# Side-chain changes in a nanobody against a HipA N-terminal subdomain 1 protein

The target is a bacterial protein containing HipA N-terminal subdomain 1, and the sequence used here may be just one domain of it.

Target sequence: MTDDSFTPRSAHVCVNHQKAGILTELKRGYHYQFLYLPDYEGSSISLTMPVRSEPYIYDRFPPFFDGLLPEGNHLEALLRQAKLDRDDYFGQLIAVGKDMVGAVSVEGISSWTDV

Starting nanobody (VHH): QVQLQESGGGLVQPGGSLRLSCAASGFSLSFHIMSWVRQAPGEGREWVSAIVPVLDLTYYADSVKGRFTIARDNVKNTLYLLMDSLKSDDTAVYYCARLLMLSADLDEVDIWGQGTQVTVSS

Here is the predicted structure of the unmutated complex.
């Protein structure tokens, strides 16, 4: 089934400026995959997500990435400025992803519908 | 050794049907984004269809929507492309592919199969 109101979205996830894996929103707000790149040999993005060849699959926004999102007044400012829905966690992650404090950063990739 | 091997291509008349198969070895295709890509004579490769893990959501290029169906059999570790209402411009080599992400950009293909020829002519 094809749903034109939903477009899968992906992002590069980097550790210490090295591409580590790809986070994909397979169904908006509901189904996510994180896949380490096949040749990645760096640190894991989290102690709870060790490097492995199989993808990590979630039926909700993954907890590690949820912990990176802004809260409170910063969230409200982001939602207004970027015109994001409060429940668009992937969009929020992309909007703040290059400026995160710490080792992990996130950069959005062109959408599937750009074909 | 990680491998994809296509089969089921052949010569068919316009309006006909074919089923392509892609046997995966060395990994479980049920955990990966899998795709079909085709290359017509003298042309670049064109993304055709994809299927994602777990939910089995499917995606199709506009040129094949309603005519082609992607499916997989996790027991046989095999990906399928059911092609109906074939047209002459469906003539191409069809490749099975494992993707790093959902993208029509072929730069994100991790593994390519060898390809199988489909020829649609009267």
């Amino acid at each position: 089934m094809t749903d034109d109101s939903f477009t899968p979205r992906s992002a590069h996830v980097c550790v210490n400026h090295q591409k580590a894996g790809i986070l994909t929103e397979l169904k908006r707000g509901y189904h996510y995959q994180f896949l380490y790149l096949p040749d990645y040999e760096g640190s894991s993005i989290s102690l709870t997500m060790p490097v492995r060849s199989e993808p990590y699959i979630y039926d909700r926004f993954p907890p590690f990435f949820d912990g990176l999102l802004p809260e409170g007044n910063h969230l409200e400012a982001l939602l207004r400025q970027a015109k994001l829905d409060r429940d668009d966690y992937f969009g929020q992650l992309i909007a703040v992803g290059k400026d995160m404090v710490g080792a992990v950063s996130v950069e959005g990739i062109s959408s599937w519908t750009d074909v | 050794q990680v491998q994809l091997q296509e089969s089921g291509g052949g010569l068919v008349q316009p309006g006909g049907s074919l089923r392509l198969s892609c046997a995966a070895s060395g990994f479980s295709l049920s955990f990966h984004i899998m795709s079909w890509v085709r290359q017509a004579p003298g042309e670049g490769r064109e993304w055709v269809s994809a299927i994602v893990p777990v939910l089995d959501l499917t995606y199709y290029a506009d040129s094949v929507k309603g005519r082609f169906t992607i499916a997989r059999d996790n027991v046989k570790n095999t990906l399928y492309l059911l092609m109906d209402s074939l047209k002459s411009d469906d003539t191409a080599v069809y490749y099975c592919a494992r993707l790093l992400m959902l993208s029509a950009d072929l730069d994100e293909v991790d593994i390519w199969g060898q390809g199988t020829q489909v020829t649609v002519s009267s």

The site on the target spans strands carrying Ile22, Leu26, His31 and Ile57, along with loops carrying Pro8, Pro38, Glu54, Pro55 and Ile109. Residues are numbered sequentially along each chain, not by an antibody scheme.

All structures and binding outcomes described here are computed, and none was measured. The starting design, which has no reliably predicted position on the target, serves as the first best design so far.

Variant 1. Val54 in the nanobody's CDR2 changes to Phe, with no dependable contacts known for the valine. Predicted binding is essentially unchanged, so Val54 stays. The new ring rests against target Ile57, but that contact brings no evident advantage.

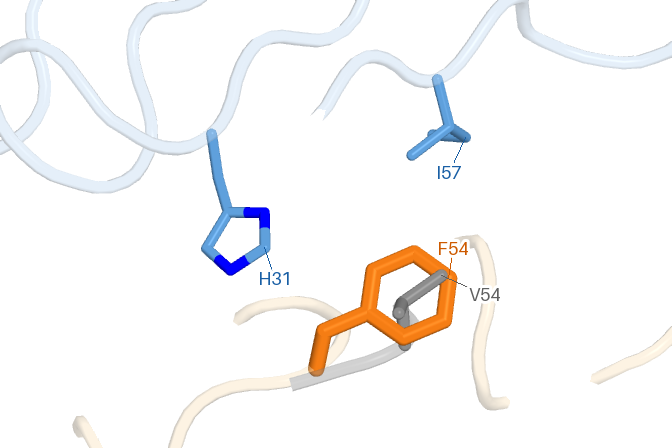
Val54 to Phe near target His31 and Ile57, with the old side chain in gray, the new one in orange and target residues in blue. Throughout, dashed lines are the polar contacts of just the one model drawn; a bond that most other predictions lack is treated as absent in the text.

Variant 2. Tyr59 in CDR2, whose partners are likewise uncertain, changes to Ile. The variant is inferior by the score and is set aside. It cannot be placed reliably on the target either, so contacts do not explain the loss.

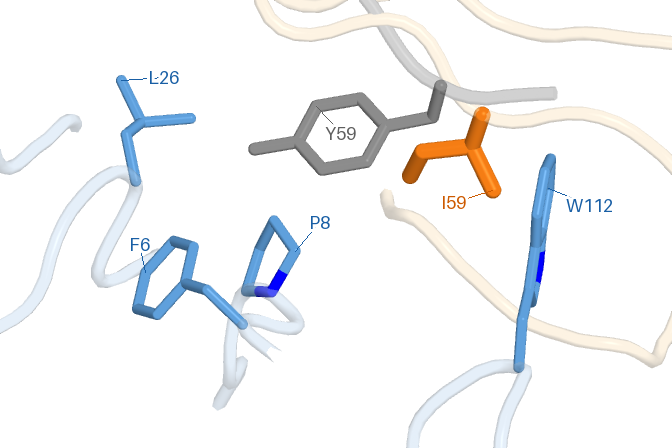
Tyr59 to Ile, with target Phe6, Pro8, Leu26 and Trp112.

Variant 3. Phe31 in CDR1, also without established contacts, changes to Arg. Predicted affinity is higher, and this becomes the best design so far. Arg31 forms a salt bridge with target Glu54, hydrogen-bonds to the backbone of Pro55 and lies against Pro55 and Ile57, although the target's positively charged Arg52 is close by. The gain could come from these interactions or from removing a poorly suited phenyl ring.

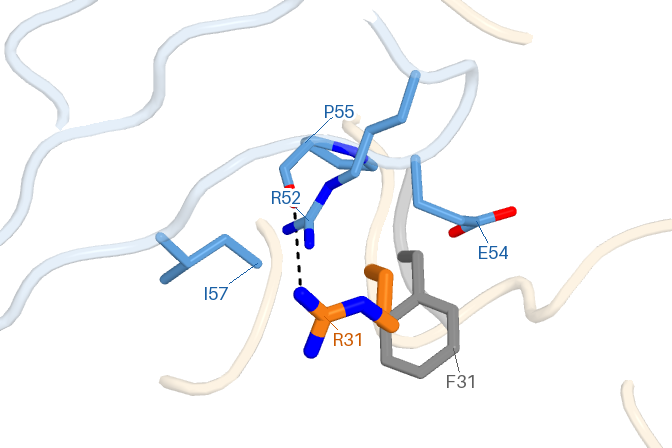
Phe31 to Arg, with target Arg52, Glu54, Pro55 and Ile57.

Variant 4. Ala104 in CDR3, which sits against target Trp112, changes to Phe. This is predicted to weaken binding greatly, and the alanine is kept. The nanobody no longer has a dependable placement, perhaps because a space that suits a methyl group cannot hold a ring.

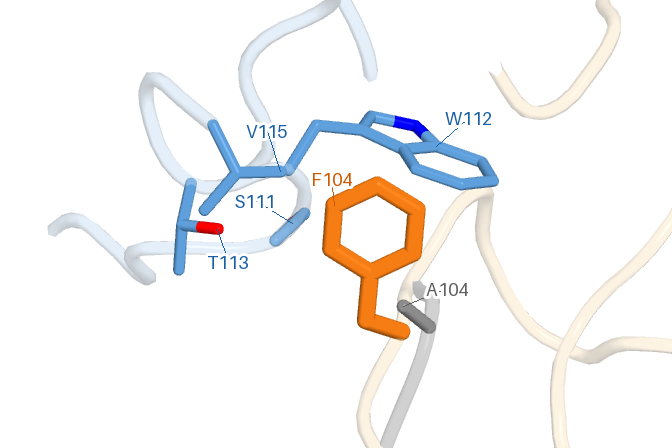
Ala104 to Phe, with target Ser111, Trp112, Thr113 and Val115.

Variant 5. Leu55 in CDR2, in contact with target His31, changes to Ile. Predicted affinity stays about level, and Leu55 remains. Isoleucine also meets His31, while nanobody Leu102 gains a contact with target Leu26. The two isomers probably offer the histidine much the same nonpolar surface.

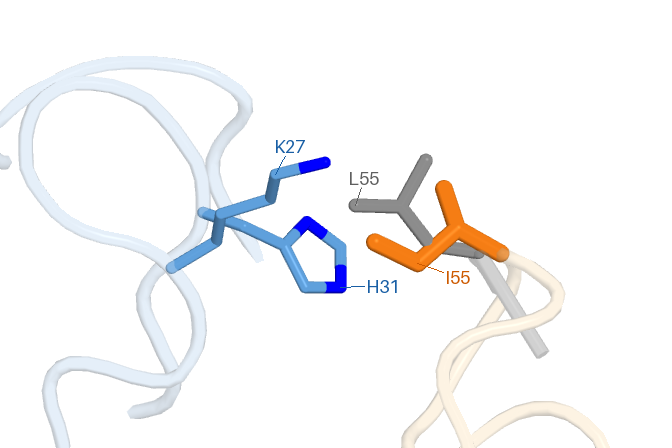
Leu55 to Ile, with target Lys27 and His31.

Variant 6. Leu100 in CDR3, lying against target Ile22 and Pro38, changes to Ile. Predicted binding is sharply reduced, so the change is dropped. No reliable complex emerges. Isoleucine branches nearer the backbone than leucine, and shape seems to matter here: a swap tolerated at position 55 need not be tolerated elsewhere.

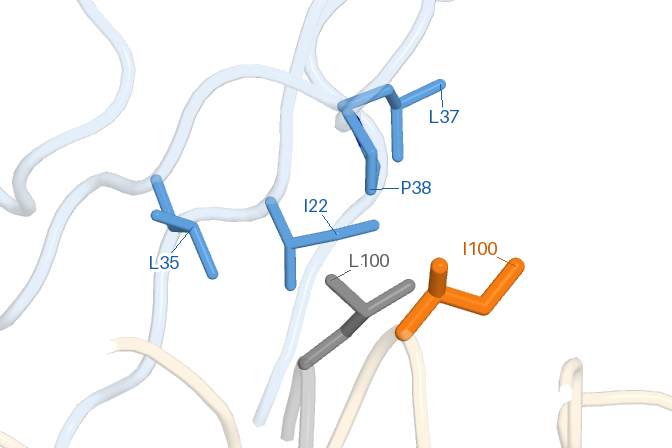
Leu100 to Ile, with target Ile22, Leu35, Leu37 and Pro38.

Variant 7. Glu108 in CDR3, which only grazes target Ile22, changes to Gln. The variant is far inferior by the score and is not carried forward. Its position on the target becomes uncertain. Glutamine removes the charge while keeping nearly the same shape, and the one marginal contact does not explain so large an effect.

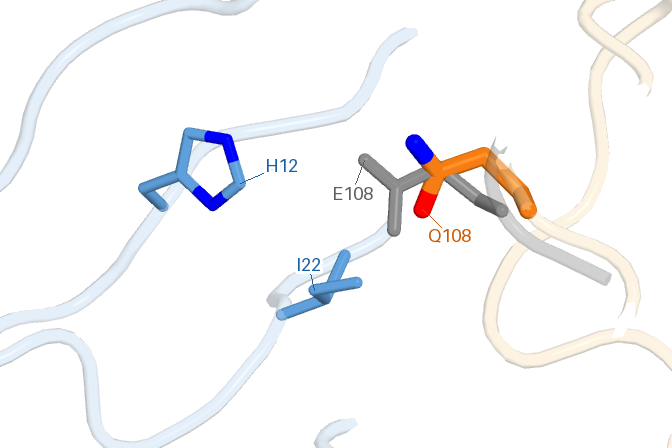
Glu108 to Gln, with target His12 and Ile22.

Variant 8. His32 in CDR1, resting on target Pro55, changes to Phe. The change is expected to enhance affinity, and Phe32 joins Arg31 in the best design so far. The contact with Pro55 persists. Aromatic faces often pair well with proline rings, and the larger, less polar phenyl ring may be the better partner.

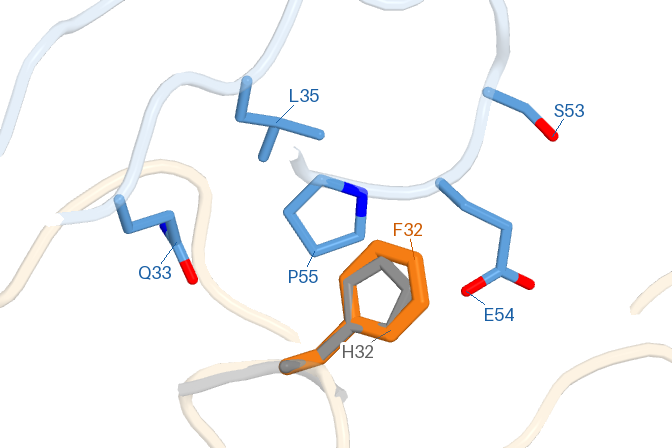
His32 to Phe, with target Gln33, Leu35, Ser53, Glu54 and Pro55.

Variant 9. Nanobody Leu100, now touching target Pro38, changes to Trp. Predicted affinity is much lower, and leucine is retained. The variant has no well-defined binding arrangement. Taken with the isoleucine result, this suggests that the position needs a particular fit, which extra hydrophobic bulk cannot replace.

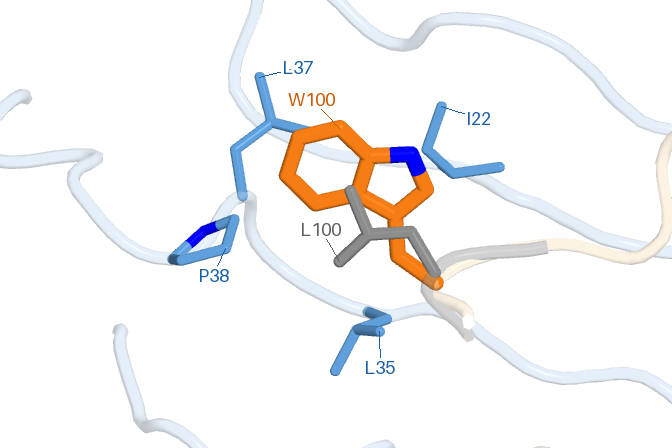
Leu100 to Trp, with target Ile22, Leu35, Leu37 and Pro38.

Variant 10. Val52 in CDR2, which contacts target Leu26, changes to Lys. Predicted binding is greatly reduced, so Val52 stays. The nanobody cannot be positioned with confidence. A likely reason is that a long, charged side chain is costly to bury against a leucine.

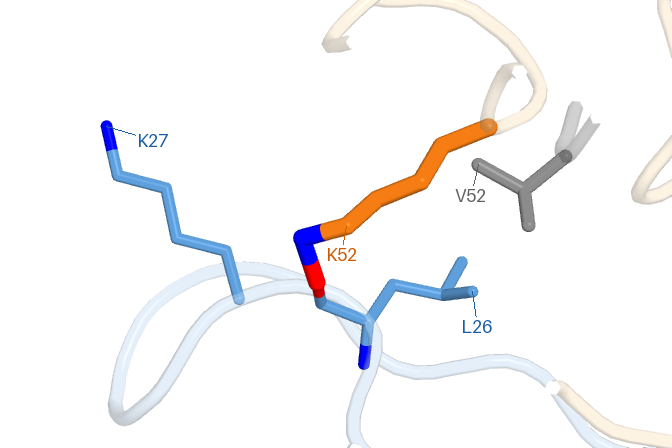
Val52 to Lys, with target Leu26 and Lys27.

Variant 11. Ile33 in CDR1, in faint contact with target Leu26 and Gln33, changes to Gly. This is expected to reduce affinity severely and is not kept. The modelled complex becomes unreliable. Such light contacts hardly account for the loss, but isoleucine may support neighbouring binding residues, whereas glycine leaves a gap and loosens the backbone.

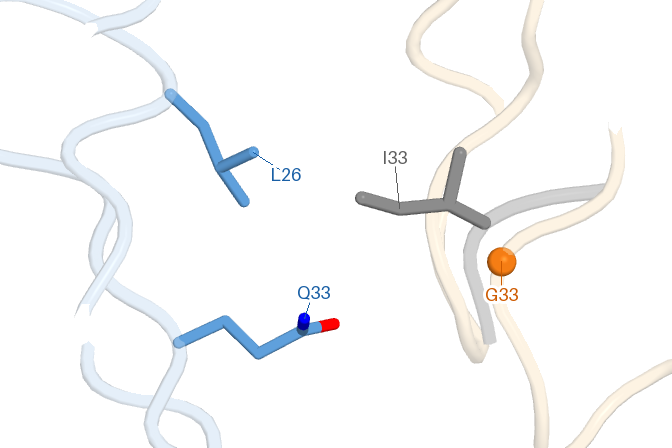
Nanobody Ile33 to Gly, with target Leu26 and Gln33.

Variant 12. Nanobody Leu55, still against target His31, changes to Val. Predicted binding is about the same, and the best design so far keeps its leucine. Valine reaches His31 despite being shorter, which suggests that this contact is undemanding about aliphatic shape.

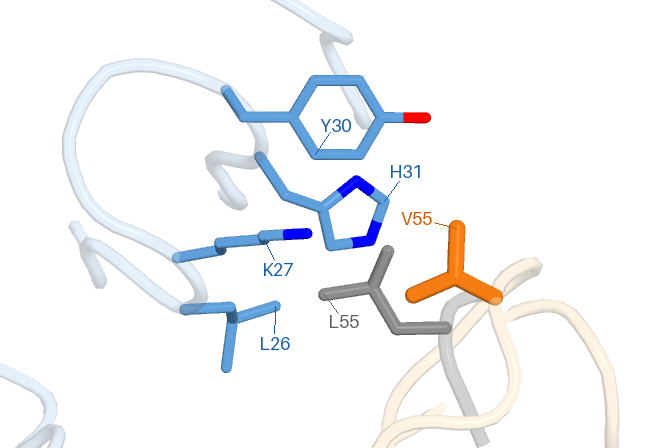
Leu55 to Val, with target Leu26, Lys27, Tyr30 and His31.

Variant 13. Phe32 in CDR1, lying on target Pro55, changes to Ile. By the score, the variant is far inferior, so Phe32 remains. No trustworthy placement is found. Since both histidine and phenylalanine meet the proline, a flat ring probably matters more here than hydrophobicity alone.

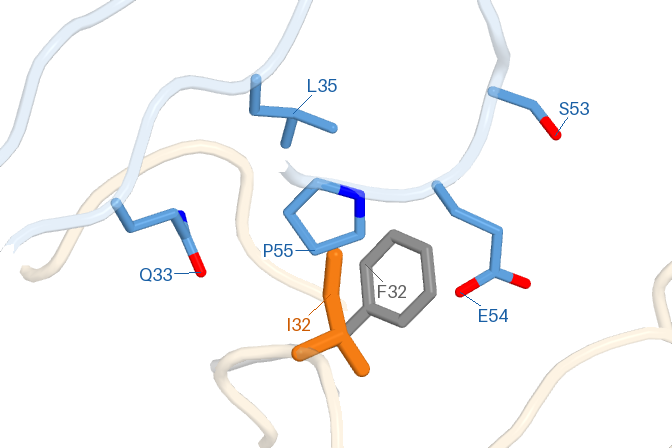
Phe32 to Ile, with the variant laid onto the earlier design's pose beside target Gln33, Leu35, Ser53, Glu54 and Pro55.

Variant 14. Arg31 in CDR1 changes to Gly. The arginine pairs with target Glu54, hydrogen-bonds to the Pro55 backbone and touches Pro55 and Ile57, with Arg52 nearby. Predicted affinity hardly moves, and Arg31 is kept. The glycine backbone hydrogen-bonds to target Gln33, and nanobody Leu100 regains contact with target Ile22. The salt bridge thus appears dispensable, and the earlier gain at this position may owe more to losing phenylalanine.

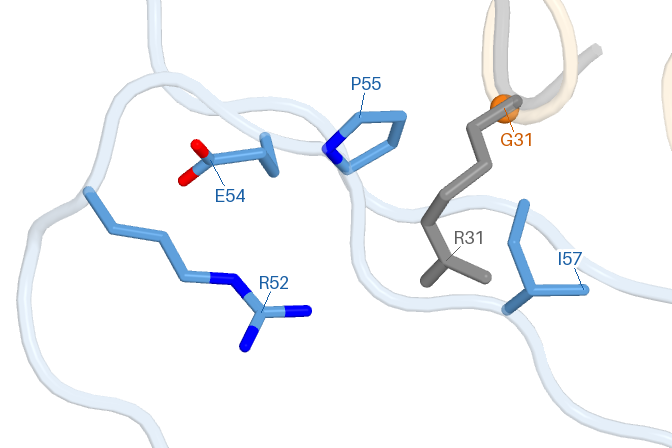
Arg31 to Gly, with target Arg52, Glu54, Pro55 and Ile57.

Variant 15. Glu108 in CDR3, still just brushing target Ile22, changes to Tyr. Predicted binding is greatly improved, and Tyr108 enters the best design so far alongside Arg31 and Phe32. The tyrosine makes a fuller contact with Ile22. Its ring probably supplies a broad nonpolar face that neither glutamate nor glutamine can offer.

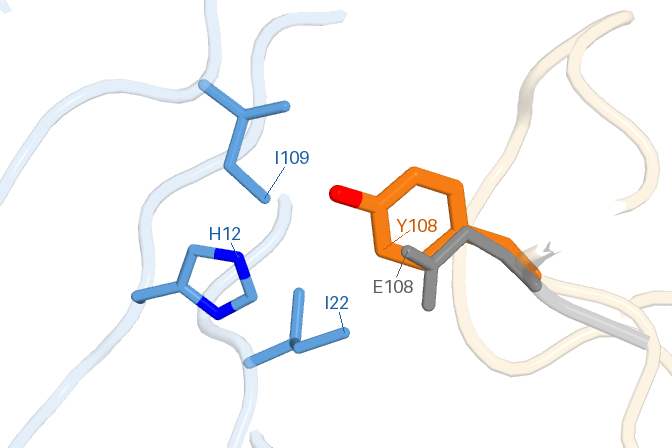
Glu108 to Tyr, with target His12, Ile22 and Ile109.

Variant 16. Met101 in CDR3, nestled against target Ser10, Ile22 and Ile109, changes to Glu. The change is predicted to weaken binding substantially, so methionine stays. Glutamate hydrogen-bonds to Ser10 and still touches Ile22 but loses Ile109, while nanobody Tyr108 picks up target His12. The hydrogen bond probably cannot repay the cost of putting a charge in largely nonpolar surroundings.

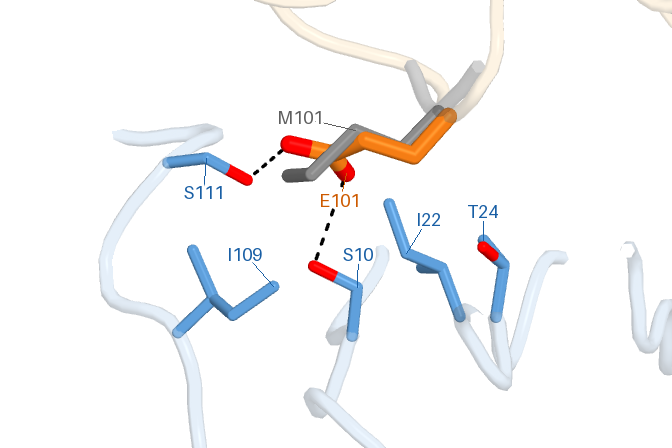
Met101 to Glu, with target Ser10, Ile22, Thr24, Ile109 and Ser111.

Variant 17. Nanobody Ile33, lightly touching target Leu26 and Gln33, changes to Tyr. Predicted affinity is far lower, and isoleucine is retained. Tyrosine engages both target residues more fully and nanobody Tyr108 gains target His12, but nanobody Pro53 loses its contact with target Ile57. The ring may push CDR2 out of place. Together with the glycine result, this points to a need for intermediate size.

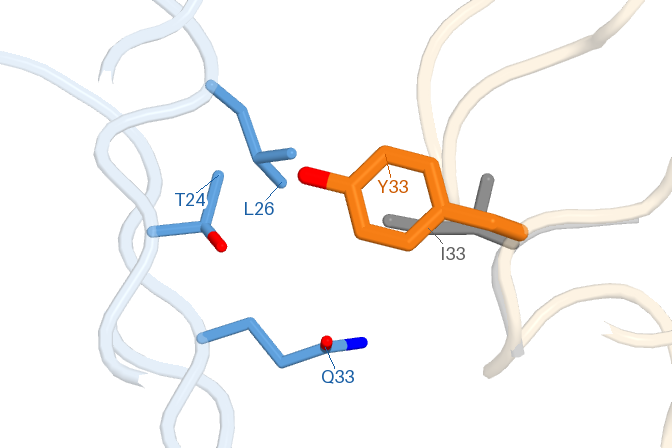
Nanobody Ile33 to Tyr, with target Thr24, Leu26 and Gln33.

The best design overall is variant 15, which combines Phe31 to Arg, His32 to Phe and Glu108 to Tyr. Its predicted affinity is far higher than that of the starting design, and its interface is modelled with confidence.

Final nanobody: QVQLQESGGGLVQPGGSLRLSCAASGFSLSRFIMSWVRQAPGEGREWVSAIVPVLDLTYYADSVKGRFTIARDNVKNTLYLLMDSLKSDDTAVYYCARLLMLSADLDYVDIWGQGTQVTVSS

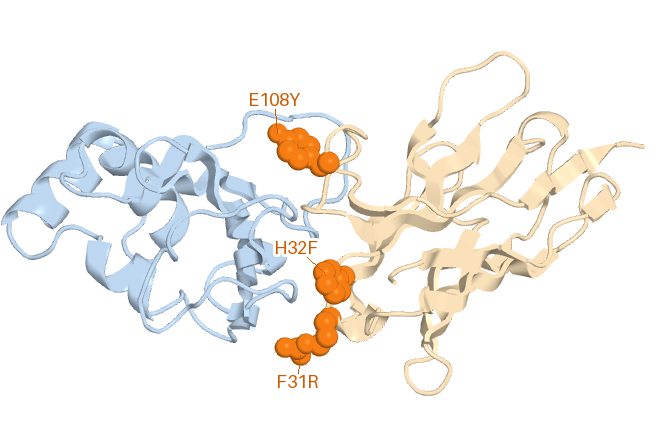
The whole final complex, with the target in pale blue, the nanobody in pale orange and the side chains that differ from the start as orange spheres.

Against this target, the predictions favor a mostly nonpolar, closely fitted interface. In CDR3, that means leucine at 100 against target Pro38, methionine at 101 against target Ser10, Ile22 and Ile109, and a tyrosine ring at 108 on target Ile22. In CDR1, they favor phenylalanine at 32, beside target Glu54 and Pro55. CDR2 residues Val52, Pro53, Val54 and Leu55 together cover target Leu26, Lys27, His31 and Ile57, while nanobody Tyr59 and Leu102 meet target Pro8.

The predictions leave some freedom at nanobody position 55, where Leu, Ile and Val perform alike. At position 31, Arg is preferred to Phe, but Gly does about as well as Arg, and the arginine is not among the final model's main contacts. The changes to avoid are a charge at 52 or 101, a bulky ring at 33, 100 or 104, glycine at 33, glutamine at 108, and isoleucine at 32, 59 or 100.